# Side-chain replacements in a nanobody against ClpS

The target is the bacterial ATP-dependent Clp protease adapter protein ClpS: MAVQGELRENTKERIKEPKRFKVIMHNDDFTPMDFVVKVLKETFHKEEQEAVRLMYAVHQKGMAVVGVYSYDIASTKVKKVTAKARSLGYPFRLEIQE

The starting nanobody, numbered sequentially along its chain, is: QVQLQESGGGLVQAGGSLRLSCTTSGFTGRYAIDSWFRQAPGEEREFVGAIIGPGGITDYADSVKGRFTISRDNAKNTFYLQMNSLKTEDTAVYYCARLVTALRPRGADVWGQGTQVTVSS

Folding the sequences together gives this model.
């Protein structure tokens, strides 16, 4: 397996200019704050105080950037969280923006 | 059913201090935004400040920063507004409010009935 050779070439390409995508969390009138903080801590790996600060920013300003990732990572996180939110009946919305 | 009740309002001279209390009952959940608002005669209700979540992160309107402090006593199910260096412009009915269910801007699930604060010159 030429993993090291392929990995080095892929690493060079990724280092060169990987596109970065913002994940944006939007406000709504129905999603409980407990769910929002749980998502920020568990999926976006925020510490408790930062998770609360971001939740409050969404409350005040209508939205906040909760992470910046490659498209594949952002898409995976958004899909996972959205499925969980819908299974609980929440309209919780995440958006990916370049 | 969540209920909020303010107390501690009254008449105070400019430069003085006053502490308002908001007692909550029926609270559920771990995270809430507990807020103070005020409304002067002929004015719209304005945000004064908030205390957010169990860690006690606070936010204040520019007009009260450095003079007002919000605190919480979870054992008594009470949060407070400590008002120092009061000005006649602080005269208003003060309302406490709680939000637990939504990310909506400047909203509240429950409001108290209000307590009058009058600052005389």
């Amino acid at each position: 397996m030429a993993v090291q050779g392929e990995l080095r070439e892929n690493t060079k390409e990724r280092i060169k200019e990987p596109k970065r995508f913002k994940v944006i969390m939007h406000n709504d009138d129905f999603t409980p704050m407990d769910f929002v903080v749980k998502v920020l801590k568990e999926t976006f790996h925020k510490e408790e105080q930062e998770a609360v600060r971001l939740m409050y920013a969404v409350h005040q300003k209508g939205m906040a950037v909760v992470g910046v990732y490659s498209y594949d990572i952002a898409s995976t996180k958004v899909k996972k969280v959205t499925a969980k939110a819908r299974s609980l009946g929440y309209p919780f919305r995440l958006e990916i923006q370049e | 059913q969540v209920q909020l009740q303010e107390s501690g309002g009254g008449l105070v001279q400019a430069g003085g201090s006053l502490r308002l209390s908001c007692t909550t009952s029926g609270f559920t959940g771990r995270y809430a935004i507990d807020s103070w608002f005020r409304q002067a005669p002929g004015e719209e209700r304005e945000f004064v400040g908030a205390i957010i979540g169990p860690g006690g992160i606070t936010d204040y309107a520019d007009s009260v920063k450095g003079r007002f402090t919000i605190s919480r006593d979870n054992a008594k199910n009470t949060f407070y507004l400590q008002m120092n260096s009061l000005k006649t412009e602080d005269t208003a009915v003060y309302y406490c409010a709680r939000l637990v269910t939504a990310l909506r801007p400047r909203g509240a699930d429950v409001w108290g009935q209000g307590t009058q604060v009058t600052v005389s010159s």

All structures and binding outcomes here are computational predictions, and none has been measured.

## Step 1: tyrosine 31 to phenylalanine, isoleucine 52 to histidine, valine 100 to isoleucine

The nanobody's Tyr31 lies against ClpS Met33, Asp34, Val37 and Val52 and hydrogen-bonds to Glu48. Its Ile52 touches ClpS Val52 and Tyr56, and its Val100 pairs backbones with ClpS Met33. What happens when all three change?

The modelled interaction gets much weaker, and the starting design stays. No reliable pose emerges. Polar histidine may suit the hydrophobic contact poorly, but its effect is not isolated.

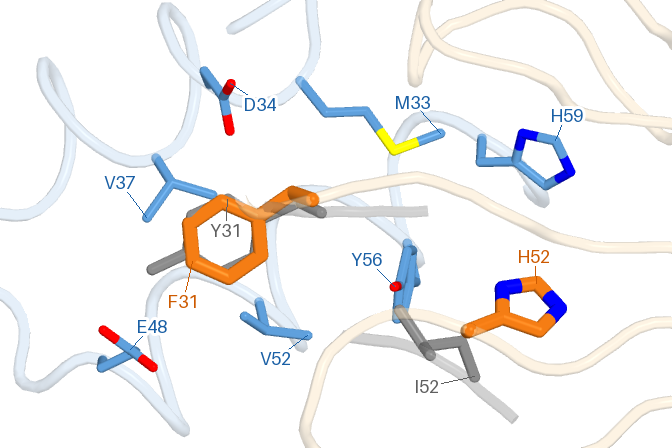
Tyrosine 31 to phenylalanine and isoleucine 52 to histidine, with old side chains gray, new ones orange, and ClpS residues including Glu48 and Tyr56 blue. Dashes in these pictures mark polar contacts in a single prediction; some don't hold up in repeat predictions, and the text doesn't count them.

## Step 2: arginine 30 to methionine, isoleucine 52 to lysine, leucine 103 to aspartate

The binder's Arg30 backbone bonds to ClpS Asp34, its Ile52 meets ClpS Val52 and Tyr56, and its Leu103 rests against ClpS Asn27, Val36 and Val58. How does redistributing charge play out?

This variant scores far below the start and is dropped. It cannot be placed with confidence, plausibly because charged groups are costly to bury against valines.

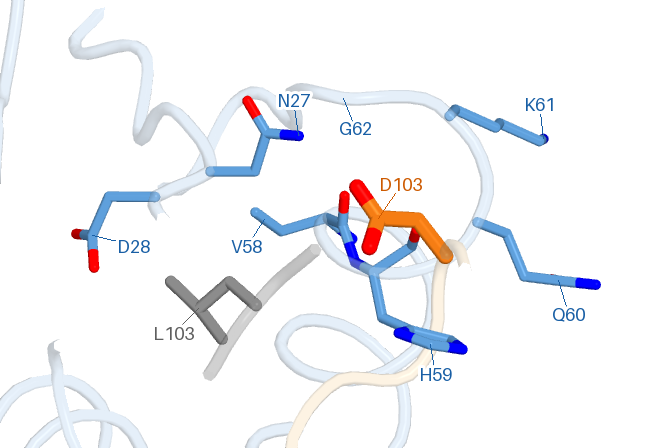
Leucine 103 to aspartate, laid onto the earlier pose near ClpS Asn27, Asp28 and Val58.

## Step 3: isoleucine 52 to valine

Does one carbon matter where the binder's Ile52 meets ClpS Val52 and Tyr56?

The replacement is predicted to be neutral and is not kept. Valine still reaches the target's Tyr56 but loses its Val52, while binder Ile57 picks up ClpS Arg53, perhaps compensating.

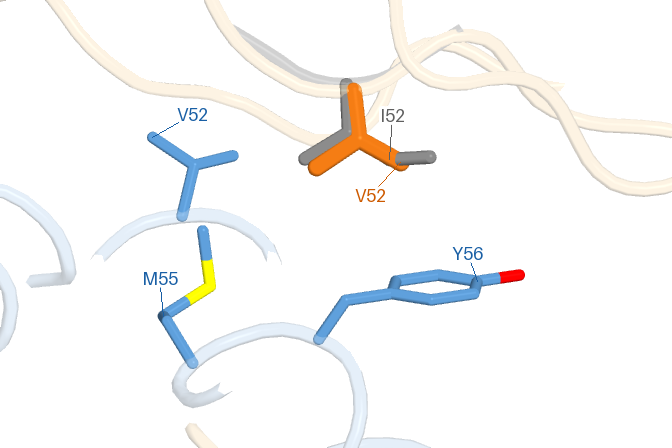
Isoleucine 52 to valine beside ClpS Val52, Met55 and Tyr56.

## Step 4: tyrosine 31 to phenylalanine, isoleucine 52 to valine

What if that same trimming beside ClpS Tyr56 comes with removal of the binder's Tyr31 hydroxyl, which bonds to ClpS Glu48?

The pair scores level with the start, which remains the best design so far. Phenylalanine loses the Glu48 bond but preserves the packing, suggesting that the ring matters more than the hydroxyl.

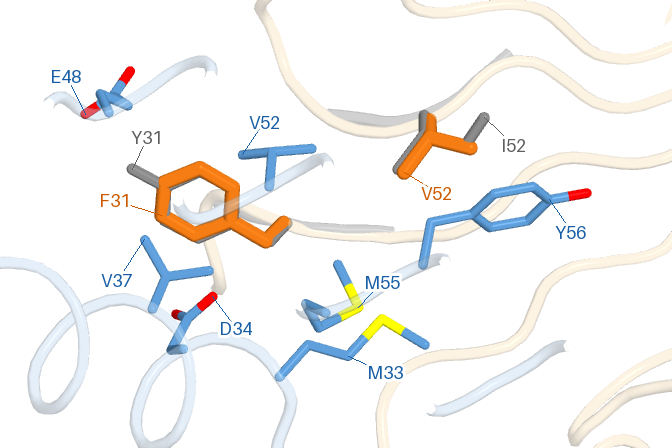
Tyrosine 31 to phenylalanine and isoleucine 52 to valine near ClpS Val37, Glu48 and Tyr56.

## Step 5: tyrosine 31 to valine, isoleucine 52 to methionine, proline 105 to asparagine

The binder's Tyr31 ring reaches ClpS Glu48 and Val52, its Ile52 touches ClpS Val52 and Tyr56, and its Pro105 meets ClpS Asn27. Can different shapes serve here?

The combination is predicted to impair binding and is discarded. Val31 falls short of ClpS Glu48 and Val52, methionine retains only Tyr56, and asparagine merely grazes the target. Lost packing is the likely cost.

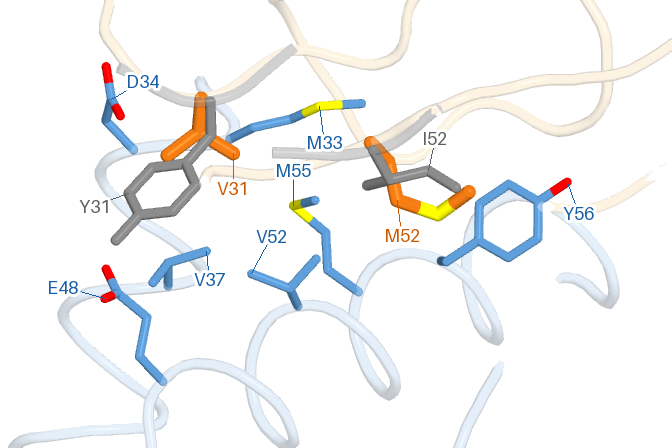
Tyrosine 31 to valine and isoleucine 52 to methionine near ClpS Glu48, Val52 and Tyr56.

## Step 6: alanine 102 to leucine

Ala102, in the binder's CDR3 loop, only brushes ClpS Thr31 and Met33. What does a larger aliphatic side chain do?

It is predicted to improve binding, giving a new best design so far. Leu102 nestles among ClpS Asn27, Asp28, Thr31, Val36, Val58 and Phe92 and pairs backbones with Thr31. It takes over contacts from binder Leu103, which now lies against ClpS Asp29. Leucine probably fills a partly hydrophobic pocket better from this position.

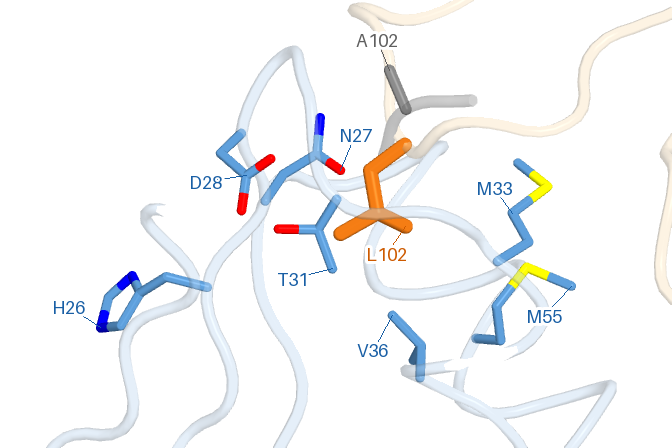
Alanine 102 to leucine among ClpS Asn27, Asp28, Thr31 and Val36.

## Step 7: leucine 99 to isoleucine, leucine 103 to isoleucine, arginine 106 to glycine

Binder Leu99 touches ClpS Met33 and His59. Binder Leu103 touches ClpS Asp29 and bonds through its backbone to Asn27, Asp28 and His59, while binder Arg106 has no lasting partner. How does the reworked loop fare?

It is superior by the score, and all three replacements carry forward. Ile99 keeps the same partners and Ile103 retains the Asp28 and His59 bonds. Binder Leu102 trades a bond to ClpS His59 for one to Asp28, and binder Thr101 meets ClpS Thr31. The loop may sit better, though no single replacement can be credited.

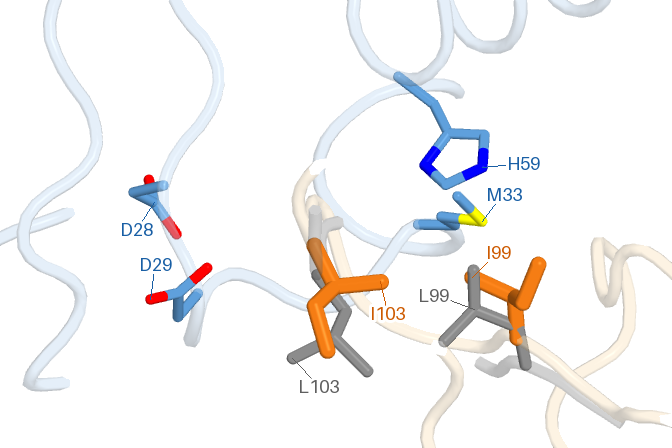
Leucine 99 to isoleucine and leucine 103 to isoleucine near ClpS Asp28, Met33 and His59.

## Step 8: isoleucine 33 to valine, isoleucine 52 to glutamine, glycine 107 to valine

The binder's Ile33 contacts ClpS Met33, Tyr56 and His59, its Ile52 contacts ClpS Val52 and Tyr56, and its Gly107 skims ClpS His59. What follows from replacing them together?

The modelled interaction gets weaker, so none is kept. Gln52 bonds to ClpS Gln60, but Val33 retains only ClpS Tyr56, and binder Arg30 and Tyr31 lose their backbone bonds to ClpS Asp34. A shift of the CDR1 loop may outweigh the gains.

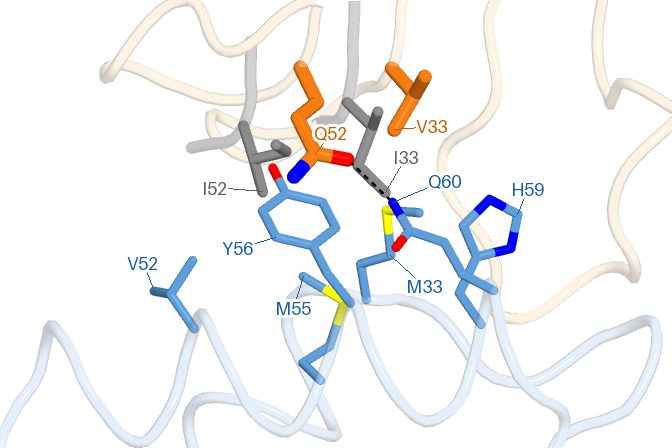
Isoleucine 33 to valine and isoleucine 52 to glutamine near ClpS Met33, Tyr56 and Gln60.

## Step 9: glycine 29 to alanine

The binder's Gly29 hardly reaches ClpS Asp34. Does adding a methyl group register?

Predicted binding is essentially unchanged, and glycine stays. Alanine makes the same glancing contact, as might be expected at the interface's edge.

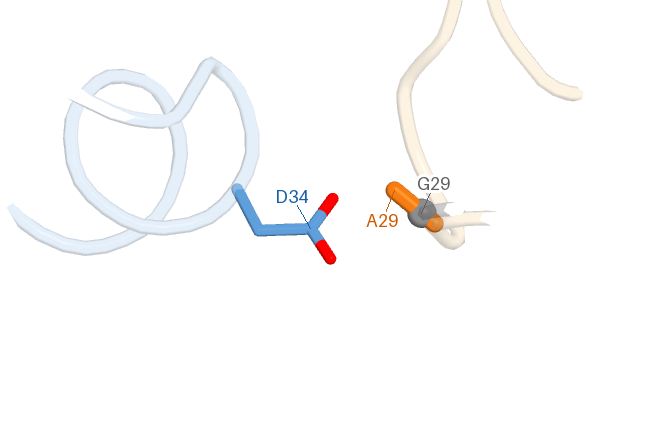
Glycine 29 to alanine beside ClpS Asp34.

## Step 10: aspartate 59 to leucine, leucine 102 to glutamine, isoleucine 103 to tyrosine

The binder's Asp59 hydrogen-bonds to ClpS Tyr56, its Leu102 fills the pocket, and its Ile103 backbone bonds to ClpS Asp28 and His59. What comes of rearranging polar and nonpolar groups?

The variant is far inferior by the score and is set aside. Gln102 loses the pocket packing and Leu59 cannot make the hydrogen bond, whereas Tyr103 keeps the backbone bonds. The first two changes therefore look the likelier causes.

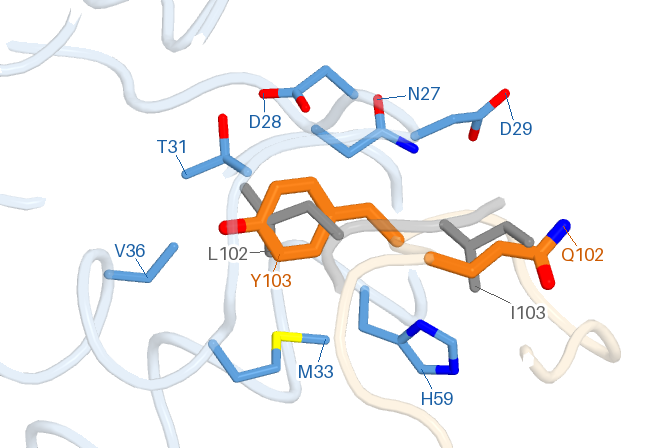
Leucine 102 to glutamine and isoleucine 103 to tyrosine near ClpS Asp28, Val36 and His59.

## Step 11: isoleucine 33 to asparagine, aspartate 59 to serine

Binder Ile33 lies against ClpS Met33, Tyr56 and His59, and binder Asp59 bonds to that same tyrosine. How do small, neutral polar residues compare?

They are predicted to be strongly deleterious and are dropped. Asparagine holds only the target's Met33, and serine touches its Tyr56 without bonding. A looser hold on that tyrosine probably contributes.

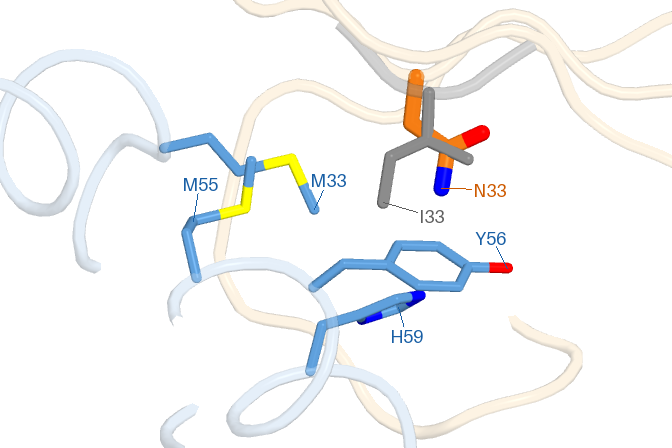
Isoleucine 33 to asparagine near ClpS Met33, Tyr56 and His59.

## Step 12: alanine 32 to phenylalanine, isoleucine 57 to arginine, valine 100 to tryptophan

The binder's Ala32 has no persistent contact, its Ile57 touches ClpS Val52, and its Val100 pairs backbones with ClpS Met33. What does extra bulk at all three bring?

The modelled interaction gets stronger, and this becomes the best design so far. Trp100 keeps the backbone bond, while Phe32 and Arg57 only graze ClpS Met33 and Arg53, respectively. These contacts do not explain the gain.

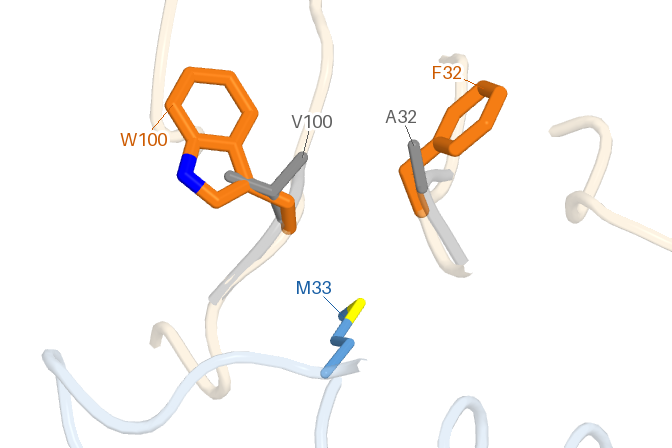
Valine 100 to tryptophan and alanine 32 to phenylalanine beside ClpS Met33.

## Step 13: tyrosine 31 to phenylalanine, arginine 57 to isoleucine, threonine 101 to leucine

The binder's Tyr31 bonds to ClpS Glu48, its Arg57 skims ClpS Arg53, and its Thr101 rests on ClpS Phe30 and Thr31. Does making them more hydrophobic change anything?

The set is predicted to be neutral and is not adopted. Phe31 again preserves the packing, Ile57 regains ClpS Val52, and Leu101 moves to ClpS Pro32. Barring offsetting effects, Arg57 seems dispensable.

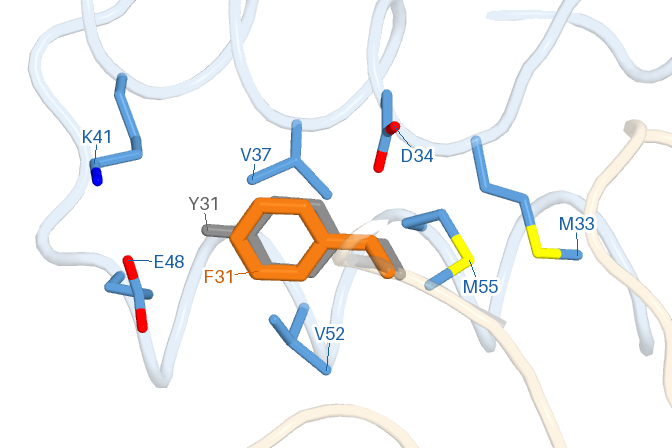
Tyrosine 31 to phenylalanine among ClpS Met33, Val37, Glu48 and Val52.

## Step 14: aspartate 59 to isoleucine, threonine 101 to leucine, leucine 102 to histidine

Binder Asp59 bonds to ClpS Tyr56, binder Thr101 touches ClpS Phe30 and Thr31, and binder Leu102 occupies the pocket. How do two aliphatic chains and a polar ring perform instead?

They score far below the best design so far, which stands. There is no dependable pose to inspect. Since Leu101 is tolerated in step 13, suspicion falls on positions 59 and 102.

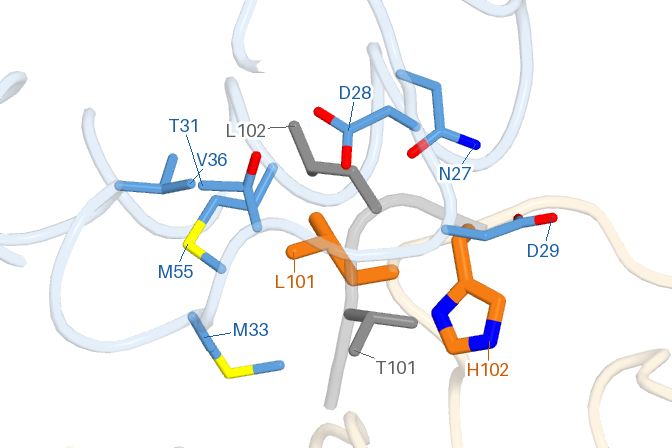
Leucine 102 to histidine and threonine 101 to leucine near ClpS Asp28, Thr31 and Val36.

## Step 15: isoleucine 33 to valine, aspartate 109 to asparagine

Binder Ile33 touches ClpS Met33, Tyr56 and His59, while binder Asp109 has no stable contact. What happens on removing a carbon and a negative charge?

The pair is predicted to be beneficial and carries forward. Val33 keeps ClpS Met33 and Tyr56. Asn109 brushes ClpS Asp29, whose backbone gains a hydrogen bond with binder Thr101. Less repulsion near this acidic target loop may help, although neither replacement is tested alone.

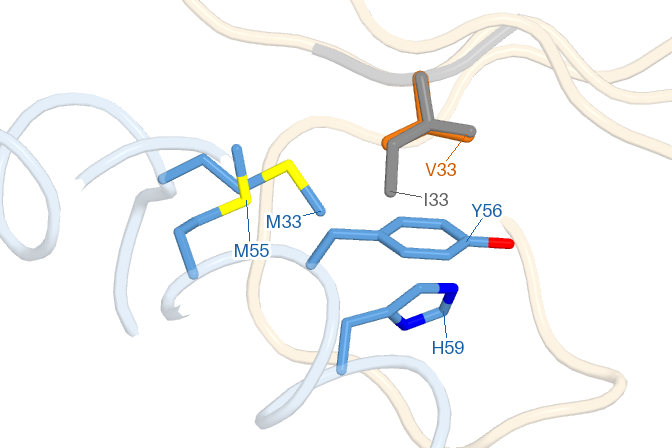
Isoleucine 33 to valine near ClpS Met33, Tyr56 and His59.

## Step 16: glycine 29 to lysine, leucine 102 to tyrosine

Binder Gly29 skims ClpS Asp34, and binder Leu102 reaches ClpS Val36, Val58 and Phe92. How does the pocket respond to a large ring?

The replacements are predicted to impair binding and are discarded. Lys29 remains peripheral. Tyr102 adds contacts with ClpS Met33, Met55 and His59 but loses Phe92, suggesting that fit matters more than breadth of contact.

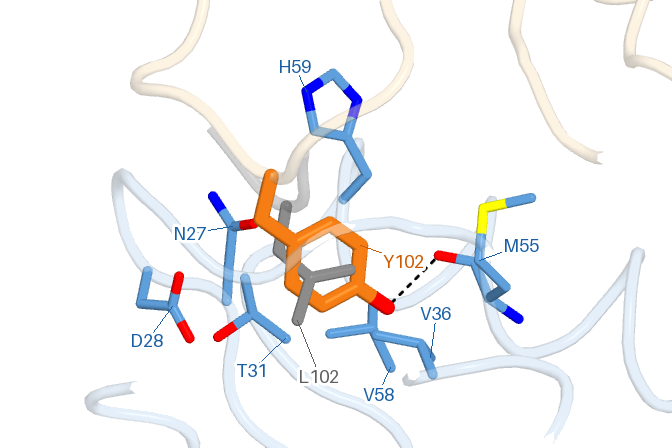
Leucine 102 to tyrosine among ClpS Val36, Met55, Val58 and His59.

## Step 17: isoleucine 52 to valine, isoleucine 103 to proline

Binder Ile52 touches ClpS Tyr56, while binder Ile103 touches ClpS Asp29 and bonds through its backbone to Asp28 and His59. What does trimming one and stiffening the other do?

The result is inferior by the score and is not kept. Valine retains the tyrosine contact, but proline, lacking an amide hydrogen, loses the bond to ClpS Asp28. With valine neutral in step 3, proline is the likelier cause.

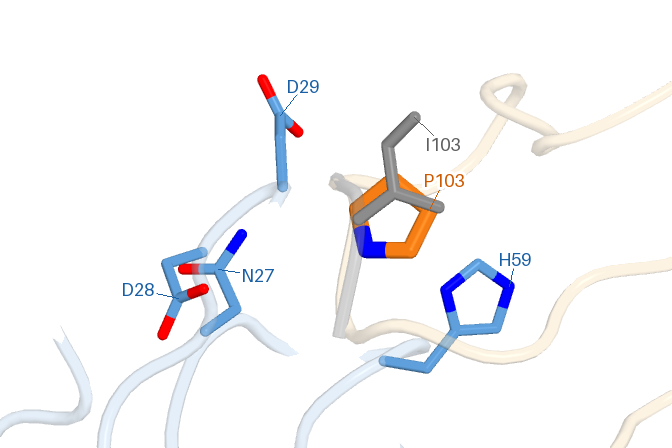
Isoleucine 103 to proline near ClpS Asp28, Asp29 and His59.

## Step 18: isoleucine 52 to tyrosine, threonine 101 to tryptophan

Binder Ile52 meets ClpS Tyr56, and binder Thr101 touches ClpS Phe30 and Thr31 while bonding to the Asp29 backbone. How do large aromatics fare here?

The modelled interaction gets much weaker, and both are dropped. Tyr52 bonds to ClpS Gln60 and Trp101 adds ClpS Pro32, but the Asp29 bond disappears, and binder Tyr31 loses packing against ClpS Met33 and Glu48. The bulk may push the nanobody out of position.

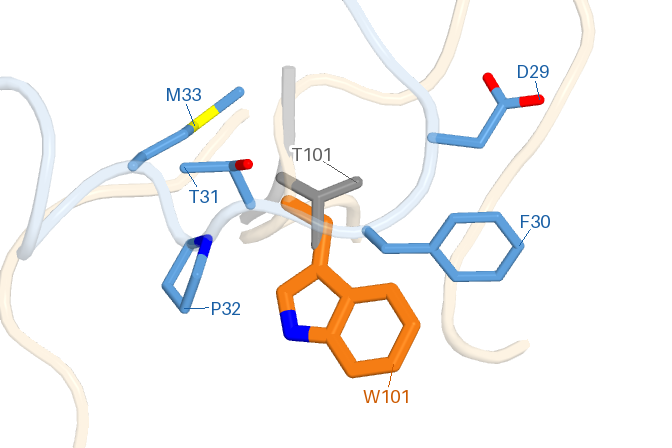
Threonine 101 to tryptophan near ClpS Asp29, Phe30, Thr31 and Pro32.

## The resulting design

The overall best comes from step 15, includes the replacements of steps 6, 7 and 12, and scores far above the start, with a confidently predicted interface.

Its sequence is: QVQLQESGGGLVQAGGSLRLSCTTSGFTGRYFVDSWFRQAPGEEREFVGAIIGPGGRTDYADSVKGRFTISRDNAKNTFYLQMNSLKTEDTAVYYCARIWTLIRPGGANVWGQGTQVTVSS

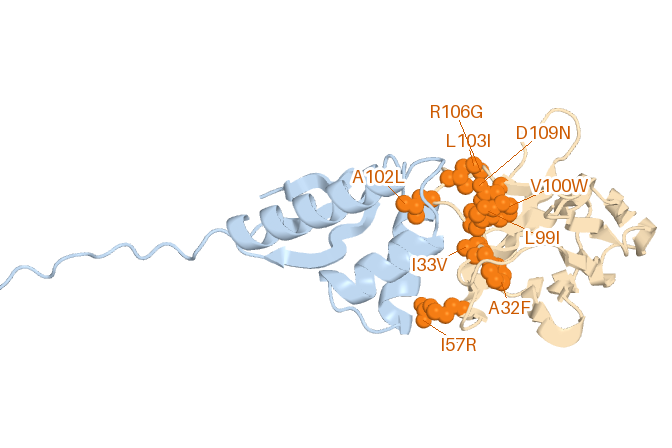
The whole final complex, with ClpS pale blue, the nanobody pale orange, and side chains that differ from the start as orange spheres.

## What does ClpS want from a binder?

The predictions favor leucine at binder position 102, in the pocket lined by ClpS Val36, Val58 and Phe92. This is the only gain traced to a single replacement. Around it, the backbone at binder positions 100, 102 and 103 pairs with ClpS Met33, Thr31 and Asp28, and position 103 appears to need its amide hydrogen.

Against the target's helices, they favor an aromatic ring at binder position 31, isoleucine or valine at 33 and 52, and aspartate at 59 to bond with ClpS Tyr56. The binder's Phe32, Trp100 and Asn109, like the other retained changes, are supported only in combination.

Designs score lower with glutamine, histidine or tyrosine at 102, proline or aspartate at 103, valine at 31, asparagine at 33, tryptophan at 101, polar or bulky residues at 52, or the loss of Asp59. Each comes with other replacements, so these are choices to avoid on shared evidence, with their individual costs unknown.